# Shaping an antibody Fv against a DUF6514 family protein

The surface covered by the binder was mostly helical, with some strand and loop, and it presented a mixture of nonpolar, polar and charged side chains. It belonged to a DUF6514 family protein from an uncultured Oscillibacter species.

Target sequence, possibly one domain of the protein: MSGNDAHSSGHTYQYELYQMASAGSSSPYGILGRERLGGAWATVAVIAAFSDNREAVMRLAEKCTDLQLSPGQLLDVVSDFIAQESMDAPSRRKRGTQ

Starting Fv: VH: EVQLVESGGGLVKPGGSLRLSCAASGFNFRKYSMNWVRQAPGKGLEWVSYISLDGDPTYYADTVKGRFTISRDNAKNSLYLQMNSLRAEDTAVYYCARRRASDVVWGQGTTVTVSS VL: DIVMTQSPDSLAVSLGERATINCKSSQSLSLPGLNLSLLTWFQQKPGQPPKLLIYWASNRASGVPDRFSGSGSGTDFTLTISSLQAEDVAVYYCQNRYLGSHTFGQGTKLEIK

This is the structural model for those sequences.
Amino acid sequence: MSGNDAHSSGHTYQYELYQMASAGSSSPYGILGRERLGGAWATVAVIAAFSDNREAVMRLAEKCTDLQLSPGQLLDVVSDFIAQESMDAPSRRKRGTQ
Amino acid sequence: EVQLVESGGGLVKPGGSLRLSCAASGFNFRKYSMNWVRQAPGKGLEWVSYISLDGDPTYYADTVKGRFTISRDNAKNSLYLQMNSLRAEDTAVYYCARRRASDVVWGQGTTVTVSS
Amino acid sequence: DIVMTQSPDSLAVSLGERATINCKSSQSLSLPGLNLSLLTWFQQKPGQPPKLLIYWASNRASGVPDRFSGSGSGTDFTLTISSLQAEDVAVYYCQNRYLGSHTFGQGTKLEIK
């Protein structure tokens, strides 16, 4: 789960929920990606404030970690998540999409 | 070398079925989302379907929804397209494609002909 | 599905001259919370699979000559070839990748005048 998990010693990438303090967004949750570099973890990707569904973003981050997603693919994965979330959220159909 | 090789195309009558396969090699297949794209003779490109890294979510073009099913087997480095209730307008070369925002790798294509 | 409309359907341009191809989407391709548009440009030469030119509306893919550039955001996008070369004869496609739609434009055939 965290980058300090004993199982993370075999991983190159870790992804986790990201929330900026004082973001002020109705969609405050994003994803942070880290890479193991020289025995330490370094942040190599951040996609901020794209969802209001904390649990769904946490599950997405866990999936990205389990699959060892390359940071270069993160935006593709997040864009697909946003697309699916927009189609599944009835309260968000004010623009007439469907 | 990064390679995608499609197979399973052929001649089929309207209403029939085919299953296309795409064998991947030279890269870590399970780390990439995949697409099927088709091109009818003398026509433009038409996106057919998308599948994420672990097989969920999937997306389909409106023209194939309900008739085609995309799937993958990461253990076999393989992508599939099950095509049912085929129509003449499904006639095309079908490509599989490995997609990343800054890089796309295409296969050579496999030809599907739907004709009486 | 998002409808992608290219203009013109074809154009002829003299060698060394500027070619401009437009693409309009039926909906904004902007990713919420990010300053990026999910618009891609492809080049397809006769008898070949398509080649990625531009991603995220304005970023050149690796190995693409700097005479190719992309611009635009939201719903209106442009591919520009600043000095046309003979090898640029091809069909050009825009593609969106937003909200579960991955549709292509109808293509623009580029020829030497």
């Amino acid at each position: 789960m965290s980058g300090n998990d004993a199982h993370s010693s075999g991983h190159t990438y870790q992804y986790e929920l990201y929330q900026m303090a004082s973001a002020g967004s109705s969609s405050p949750y994003g994803i942070l990606g880290r890479e193991r570099l020289g025995g330490a973890w370094a942040t190599v990707a951040v996609i901020a404030a794209f969802s209001d569904n904390r649990e769904a973003v946490m599950r997405l981050a866990e999936k990205c970690t389990d699959l060892q997603l390359s940071p270069g693919q993160l935006l593709d994965v997040v864009s697909d998540f946003i697309a699916q979330e927009s189609m599944d959220a009835p309260s968000r159909r004010k623009r007439g999409t469907q | 070398e990064v390679q995608l090789v499609e197979s399973g195309g052929g001649l089929v009558k309207p209403g029939g079925s085919l299953r296309l396969s795409c064998a991947a090699s030279g890269f870590n297949f399970r780390k990439y989302s995949m697409n099927w794209v088709r091109q009818a003779p003398g026509k433009g490109l038409e996106w057919v379907s998308y599948i994420s890294l672990d097989g969920d979510p999937t997306y389909y073009a409106d023209t194939v929804k309900g008739r085609f099913t995309i799937s993958r087997d990461n253990a076999k480095n393989s992508l599939y397209l099950q095509m049912n209730s085929l129509r003449a307008e499904d006639t095309a070369v079908y490509y599989c494609a490995r997609r990343r925002a800054s890089d796309v790798v295409w296969g050579q294509g496999t030809t599907v002909t739907v004709s009486s | 599905d998002i409808v992608m409309t290219q203009s013109p359907d074809s154009l002829a341009v003299s060698l060394g001259e500027r070619a401009t191809i437009n693409c309009k989407s039926s909906q904004s391709l902007s990713l919420p919370g990010l300053n990026l548009s999910l618009l891609t440009w492809f080049q397809q030469k006769p008898g070949q699979p398509p080649k990625l030119l531009i991603y995220w509306a304005s970023n050149r893919a690796s190995g693409v000559p700097d005479r190719f550039s992309g611009s635009g955001s939201g719903t209106d996008f442009t591919l520009t070839i600043s000095s046309l070369q003979a090898e640029d004869v091809a069909v050009y496609y825009c593609q969106n990748r937003y909200l579960g739609s991955h549709t292509f434009g109808q293509g623009t055939k580029l020829e030497i005048k």

All structures and binding changes here were predicted by computation, and none was observed experimentally. HC and LC denote the binder's heavy and light chains, each numbered sequentially. Every mutant was made from, and compared with, the best design so far, called the reference.

## HC Y32Q and HC P57T

The first mutant replaced a tyrosine in CDR-H1 and a proline in CDR-H2. The starting design had no reliable placement on the target, so neither residue had assignable contacts. The mutant ranked lower and was discarded. It could not be placed reliably either, leaving the result without a structural explanation.

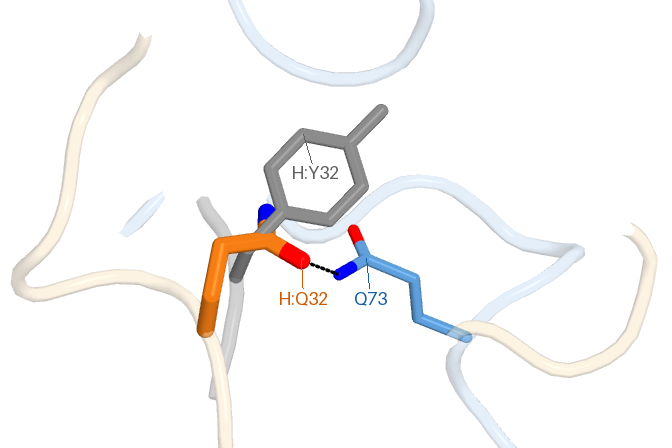
HC Y32Q is shown with target Q73, with the old side chain in gray, the new one in orange and the target in blue. Dashes in these pictures mark polar contacts in a single prediction; a bond that most other predictions lack is treated as absent in the text.

## HC A101S and LC L99I

These changes added a hydroxyl in CDR-H3 and moved a side-chain branch in CDR-L3, again at positions with undefined contacts. The mutant outperformed the start in silico and became the reference.

A defined complex now emerged. HC S101 hydrogen-bonded to target D76 through both backbone and side chain, while LC I99 rested against target D80 and A83. A small hydrogen-bond donor suits a carboxylate, although either change could have supplied the gain.

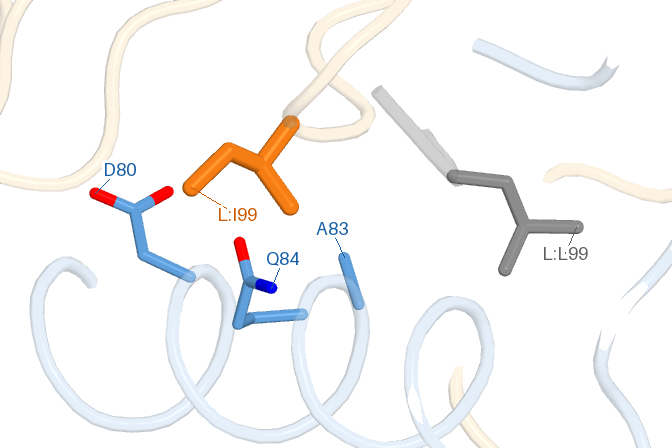
LC L99I is shown with target D80, A83 and Q84, the old binder overlaid on the new pose.

## HC L53F and HC P57S

In CDR-H2, HC L53 lay against target L67, and HC P57 against target Q84. Replacing them with phenylalanine and serine was predicted to be helpful, and both changes were kept.

HC F53 retained the contact with target L67, HC S57 hydrogen-bonded to target Q84, and the unchanged HC D56 gained a salt bridge to target K63. A broader nonpolar face and better polar pairing may both have contributed.

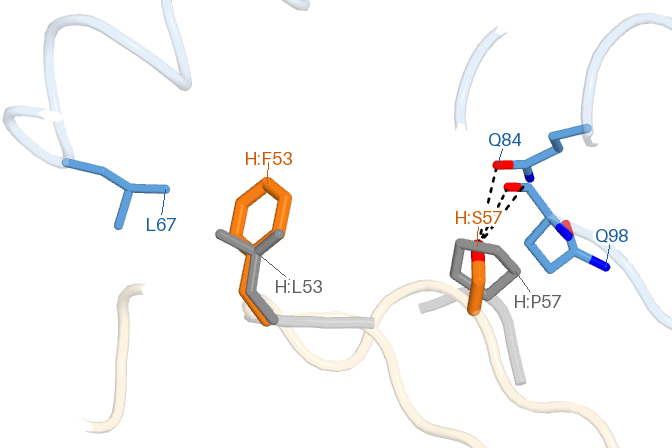
HC L53F and HC P57S are shown with target L67, Q84 and Q98.

## HC F53L and LC L34H

This mutant restored leucine opposite target L67 and put histidine in place of LC L34, a CDR-L1 residue touching target I47 and I82. It scored below the reference and was dropped.

HC L53 only grazed target K63 and L67, and LC H34 kept target I47 but lost I82. Poorer nonpolar packing at either site could explain the decline, since histidine is a rather polar partner for isoleucines.

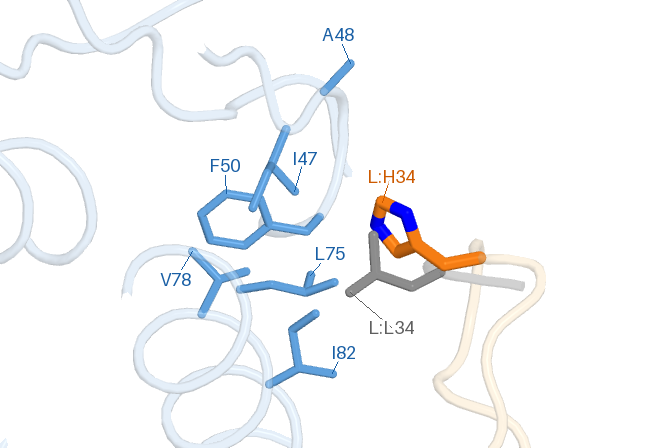
LC L34H is shown with target I47, A48, F50, L75, V78 and I82.

## LC W56V and LC I99L

LC W56 in CDR-L2 leaned on target L75, while LC I99 met target D80 and A83. With valine and leucine in their places, the mutant was predicted to bind far worse, and the reference stood.

LC V56 scarcely reached target L75, and LC L99 contacted target I82 and A83. The binder shifted, gaining some packing but losing other contacts, including the salt bridge from HC R99 to target D80. Removing the large ring, altering the branching, or both probably disturbed the wider fit.

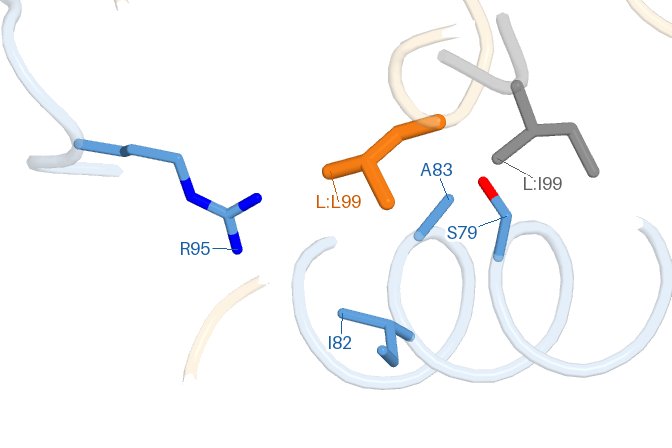
LC I99L is shown with target S79, I82, A83 and R95, the old binder overlaid on the new pose.

## LC L38I and LC Y98G

Isoleucine replaced LC L38, which brushed target S79, and glycine replaced LC Y98, which covered target A83. The pair underperformed in silico and was not retained.

In the shifted complex, LC I38 made no persistent contact, LC G98 hardly touched target A83, and LC I99 left target D80. Glycine removes a packing surface and loosens the backbone, either of which may have cost CDR-L3 its fit.

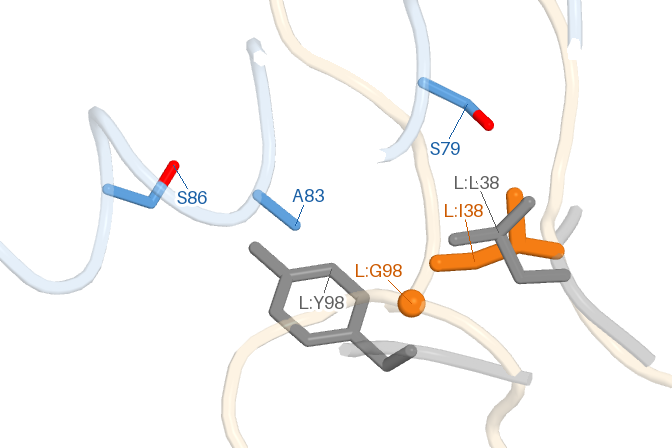
LC Y98G and LC L38I are shown with target S79, A83 and S86.

## HC Y50G and HC R100K

HC Y50 hydrogen-bonded to target D80, and HC R100 lay along target Q73. Changing them to glycine and lysine was predicted to be harmful, so both original residues stayed.

HC G50 had no lasting contact, and HC K100 only skimmed target D76. The binder moved, and HC S33 and Y59 formed hydrogen bonds to target D80, but CDR-L1 gave up some of its packing. The new bonds apparently did not repay the losses.

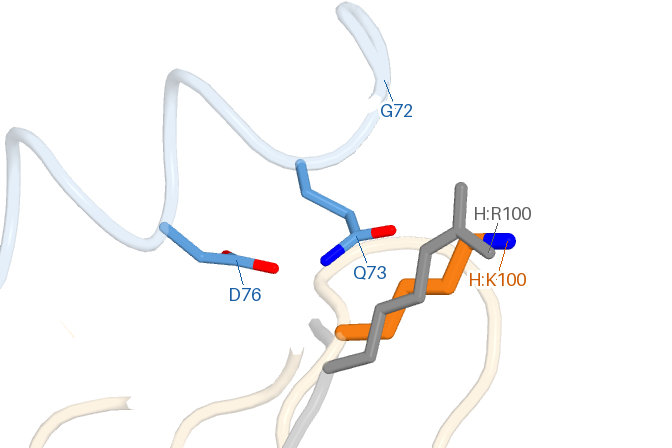
HC R100K is shown with target G72, Q73 and D76.

## HC Y59A and LC L36F

This mutant shortened HC Y59, which contacted target M87, and enlarged LC L36, which contacted target L75. It ranked lower and was set aside.

HC A59 no longer held any steady contact, whereas LC F36 still met target L75. The simplest inference was that the tyrosine's packing had been lost and the phenylalanine offered too little in return.

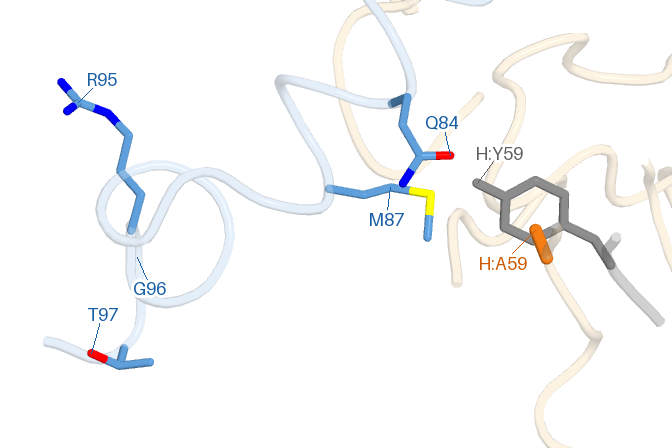
HC Y59A is shown with target Q84, M87, R95, G96 and T97.

## HC S52D and LC G33P

HC S52 had no stable partner on the target, and LC G33 only brushed target A49. The mutant carrying aspartate and proline scored above the reference and replaced it.

LC P33 nestled against target F50 and I82, while HC D52 made marginal contact with target K63. As the binder shifted, LC L34 gained target L75 and S79, and HC K31 gained target Q68. In exchange, HC Y50 lost its hydrogen bond to target D80, HC D56 its salt bridge to target K63, and LC P32 its packing with target I82. Proline plausibly stiffened CDR-L1 against a nonpolar patch, but its effect was not isolated.

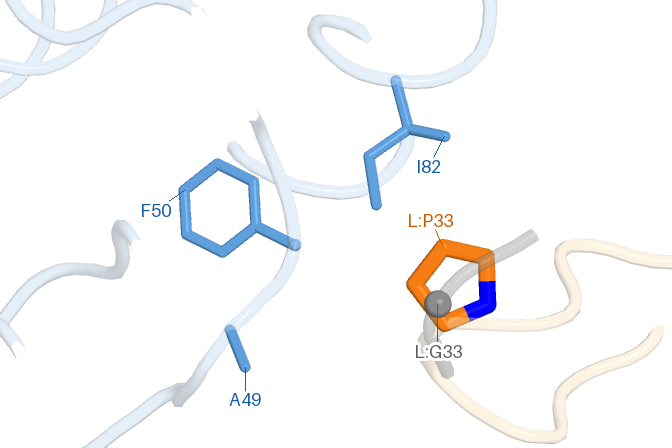
LC G33P is shown with target A49, F50 and I82.

## HC F53P and LC I99P

Prolines replaced HC F53, then against target K63 and L67, and LC I99, then against target D80 and Q84. This mutant ranked far lower and was rejected.

No dependable binding arrangement remained. Proline restricts the backbone and removes its amide hydrogen, so one or both loops may have been distorted as well as deprived of a packing side chain.

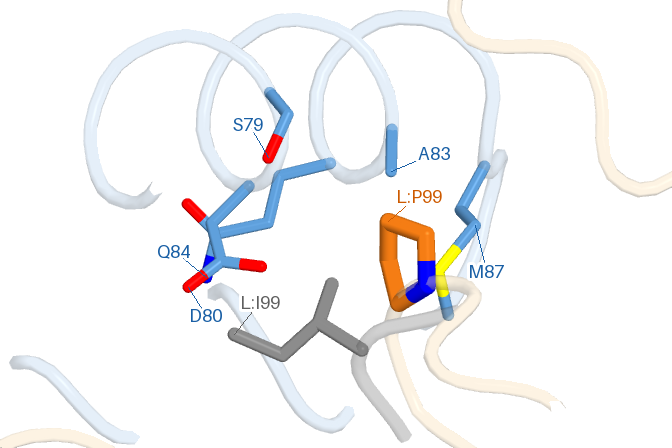
LC I99P is shown with target S79, D80, A83, Q84 and M87, the mutant overlaid on the earlier design's pose.

## HC D52E and HC D56S

HC D52, lightly touching target K63, was lengthened to glutamate. HC D56, at the fringe of target K94 and R95, became serine. Predicted binding was much worse, and both aspartates were retained.

The binder shifted, leaving HC E52 just within reach of target Q84 and HC S56 of target K63, while HC Y50 regained its bond to target D80. These contacts did not explain so large a decline, though weaker attraction to the nearby basic residues was one possibility.

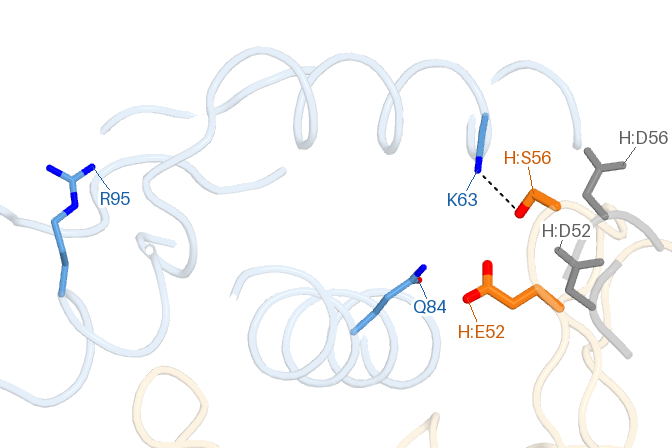
HC D56S and HC D52E are shown with target K63, Q84 and R95.

## HC K31R and HC S57T

HC K31 lay against target Q68 and hydrogen-bonded to its backbone, while its own backbone bonded to target Q73. HC S57 by now had no steady contact. Substituting arginine and threonine was predicted to be harmless but brought no clear gain, so the reference was unchanged.

HC R31 preserved the lysine's interactions and added a bond to the backbone of target L67, and HC T57 grazed target Q84. Either long, basic donor seemed to serve at HC position 31.

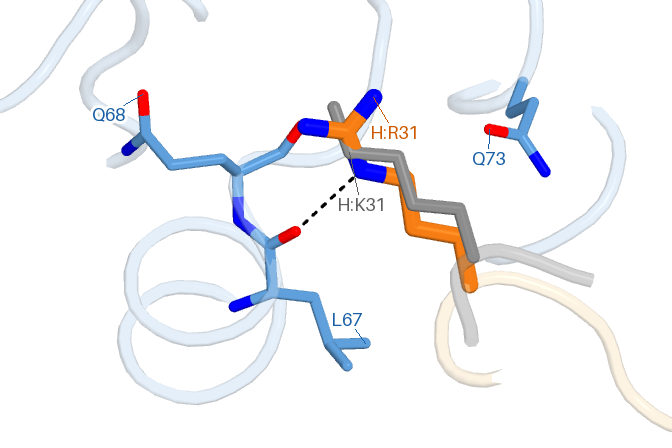
HC K31R is shown with target L67, Q68 and Q73.

## HC K31H and HC Y59N

Histidine replaced HC K31, the partner of target Q68 and Q73, and asparagine replaced HC Y59, which now hydrogen-bonded to target Q84. The mutant scored far below the reference and was discarded.

HC H31 engaged target L67 instead, and HC N59 barely reached target Q84. HC Y32 lost target Q73 and LC P33 lost target I82, although new packing formed around target D76. Both replacements could form hydrogen bonds but were probably too short to preserve the original ones.

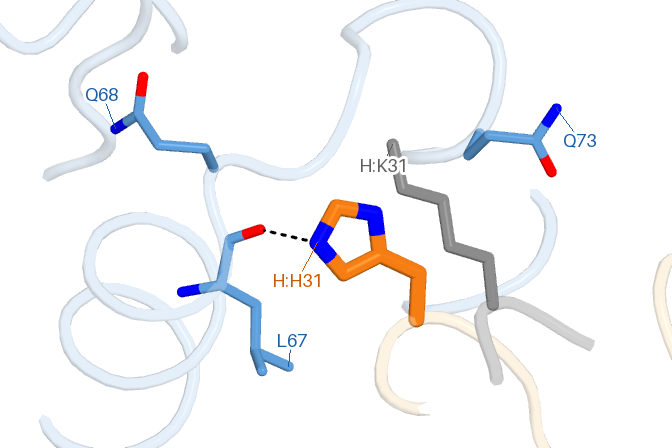
HC K31H is shown with target L67, Q68 and Q73.

## HC S101W and LC L31Y

Aromatic residues replaced HC S101, which hydrogen-bonded to target D76, and LC L31, which sat against target S79 and I82. In silico the mutant underperformed by a wide margin, and neither change was kept.

HC W101 retained the backbone bond and contacted target D76 and S79, but the hydroxyl bond was gone. LC Y31 bonded to the backbone of target F50 and lay against target F50 and I82. Despite further gains, the shifted binder lost contacts from HC K31 to target Q68 and Q73, and from HC Y59 to target Q84. The added bulk may have levered those residues away.

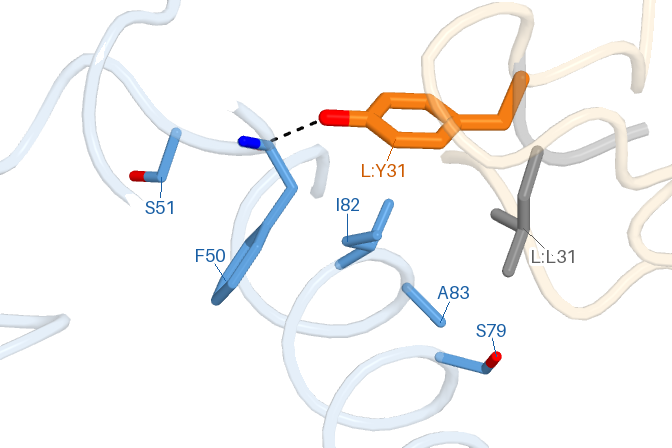
LC L31Y is shown with target F50, S51, S79, I82 and A83.

## HC D52Y and HC R99H

Tyrosine replaced HC D52, at the edge of target K63, and histidine replaced HC R99, which formed a salt bridge with target D80. The combination was predicted to be very harmful and was not adopted.

HC H99 made only glancing contact with target D80. HC Y52 packed against that aspartate and HC Y50 hydrogen-bonded to it, but neither supplied a positive charge. Histidine is shorter than arginine and mostly neutral, so the lost ion pair was a likely contributor.

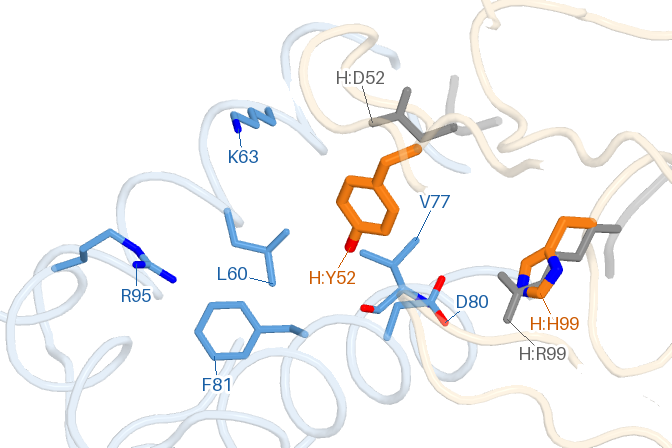
HC D52Y and HC R99H are shown with target L60, K63, V77, D80, F81 and R95.

## The resulting design and the target's preferences

The best design carried HC S52D, L53F, P57S and A101S with LC G33P and L99I. It ranked far higher than the start, and its interface was predicted with moderate confidence.

Final Fv: VH: EVQLVESGGGLVKPGGSLRLSCAASGFNFRKYSMNWVRQAPGKGLEWVSYIDFDGDSTYYADTVKGRFTISRDNAKNSLYLQMNSLRAEDTAVYYCARRRSSDVVWGQGTTVTVSS VL: DIVMTQSPDSLAVSLGERATINCKSSQSLSLPPLNLSLLTWFQQKPGQPPKLLIYWASNRASGVPDRFSGSGSGTDFTLTISSLQAEDVAVYYCQNRYIGSHTFGQGTKLEIK

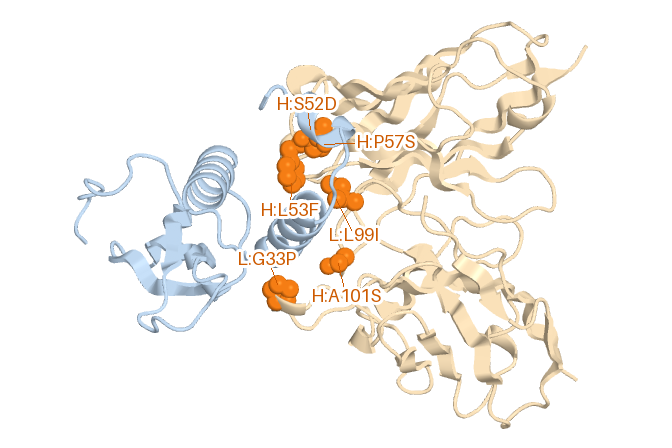
The final complex is shown with the target in pale blue, the binder in pale orange and side chains that differ from the start as orange spheres.

Because changes came in pairs, preferences at single positions remained inferences. On the heavy chain, the predictions favored partners for the target's helical aspartates: a small hydroxyl residue at HC 101 for target D76 and arginine at HC 99 for target D80. They also favored lysine or arginine at HC 31 for target Q68, phenylalanine at HC 53 for target K63 and L67, and tyrosine at HC 59 for target Q84. HC Y32 and R100 lay against target Q73, and the aspartates at HC 52 and 56 appeared worth keeping despite their faint contacts.

On the light chain, the predictions favored nonpolar packing. LC L31, P33, L34, L36 and W56 together covered target F50, L75, V78, S79 and I82, while LC Y98 and I99 extended the interface over target D80, A83, Q84 and M87.

The predictions disfavored pairs that trimmed contacting aromatics, put histidine at HC 31 or 99, placed prolines at HC 53 and LC 99, or added bulk at HC 101 and LC 31. New contacts alone did not ensure a better modelled fit, because a gain in one loop often came with a loss in another.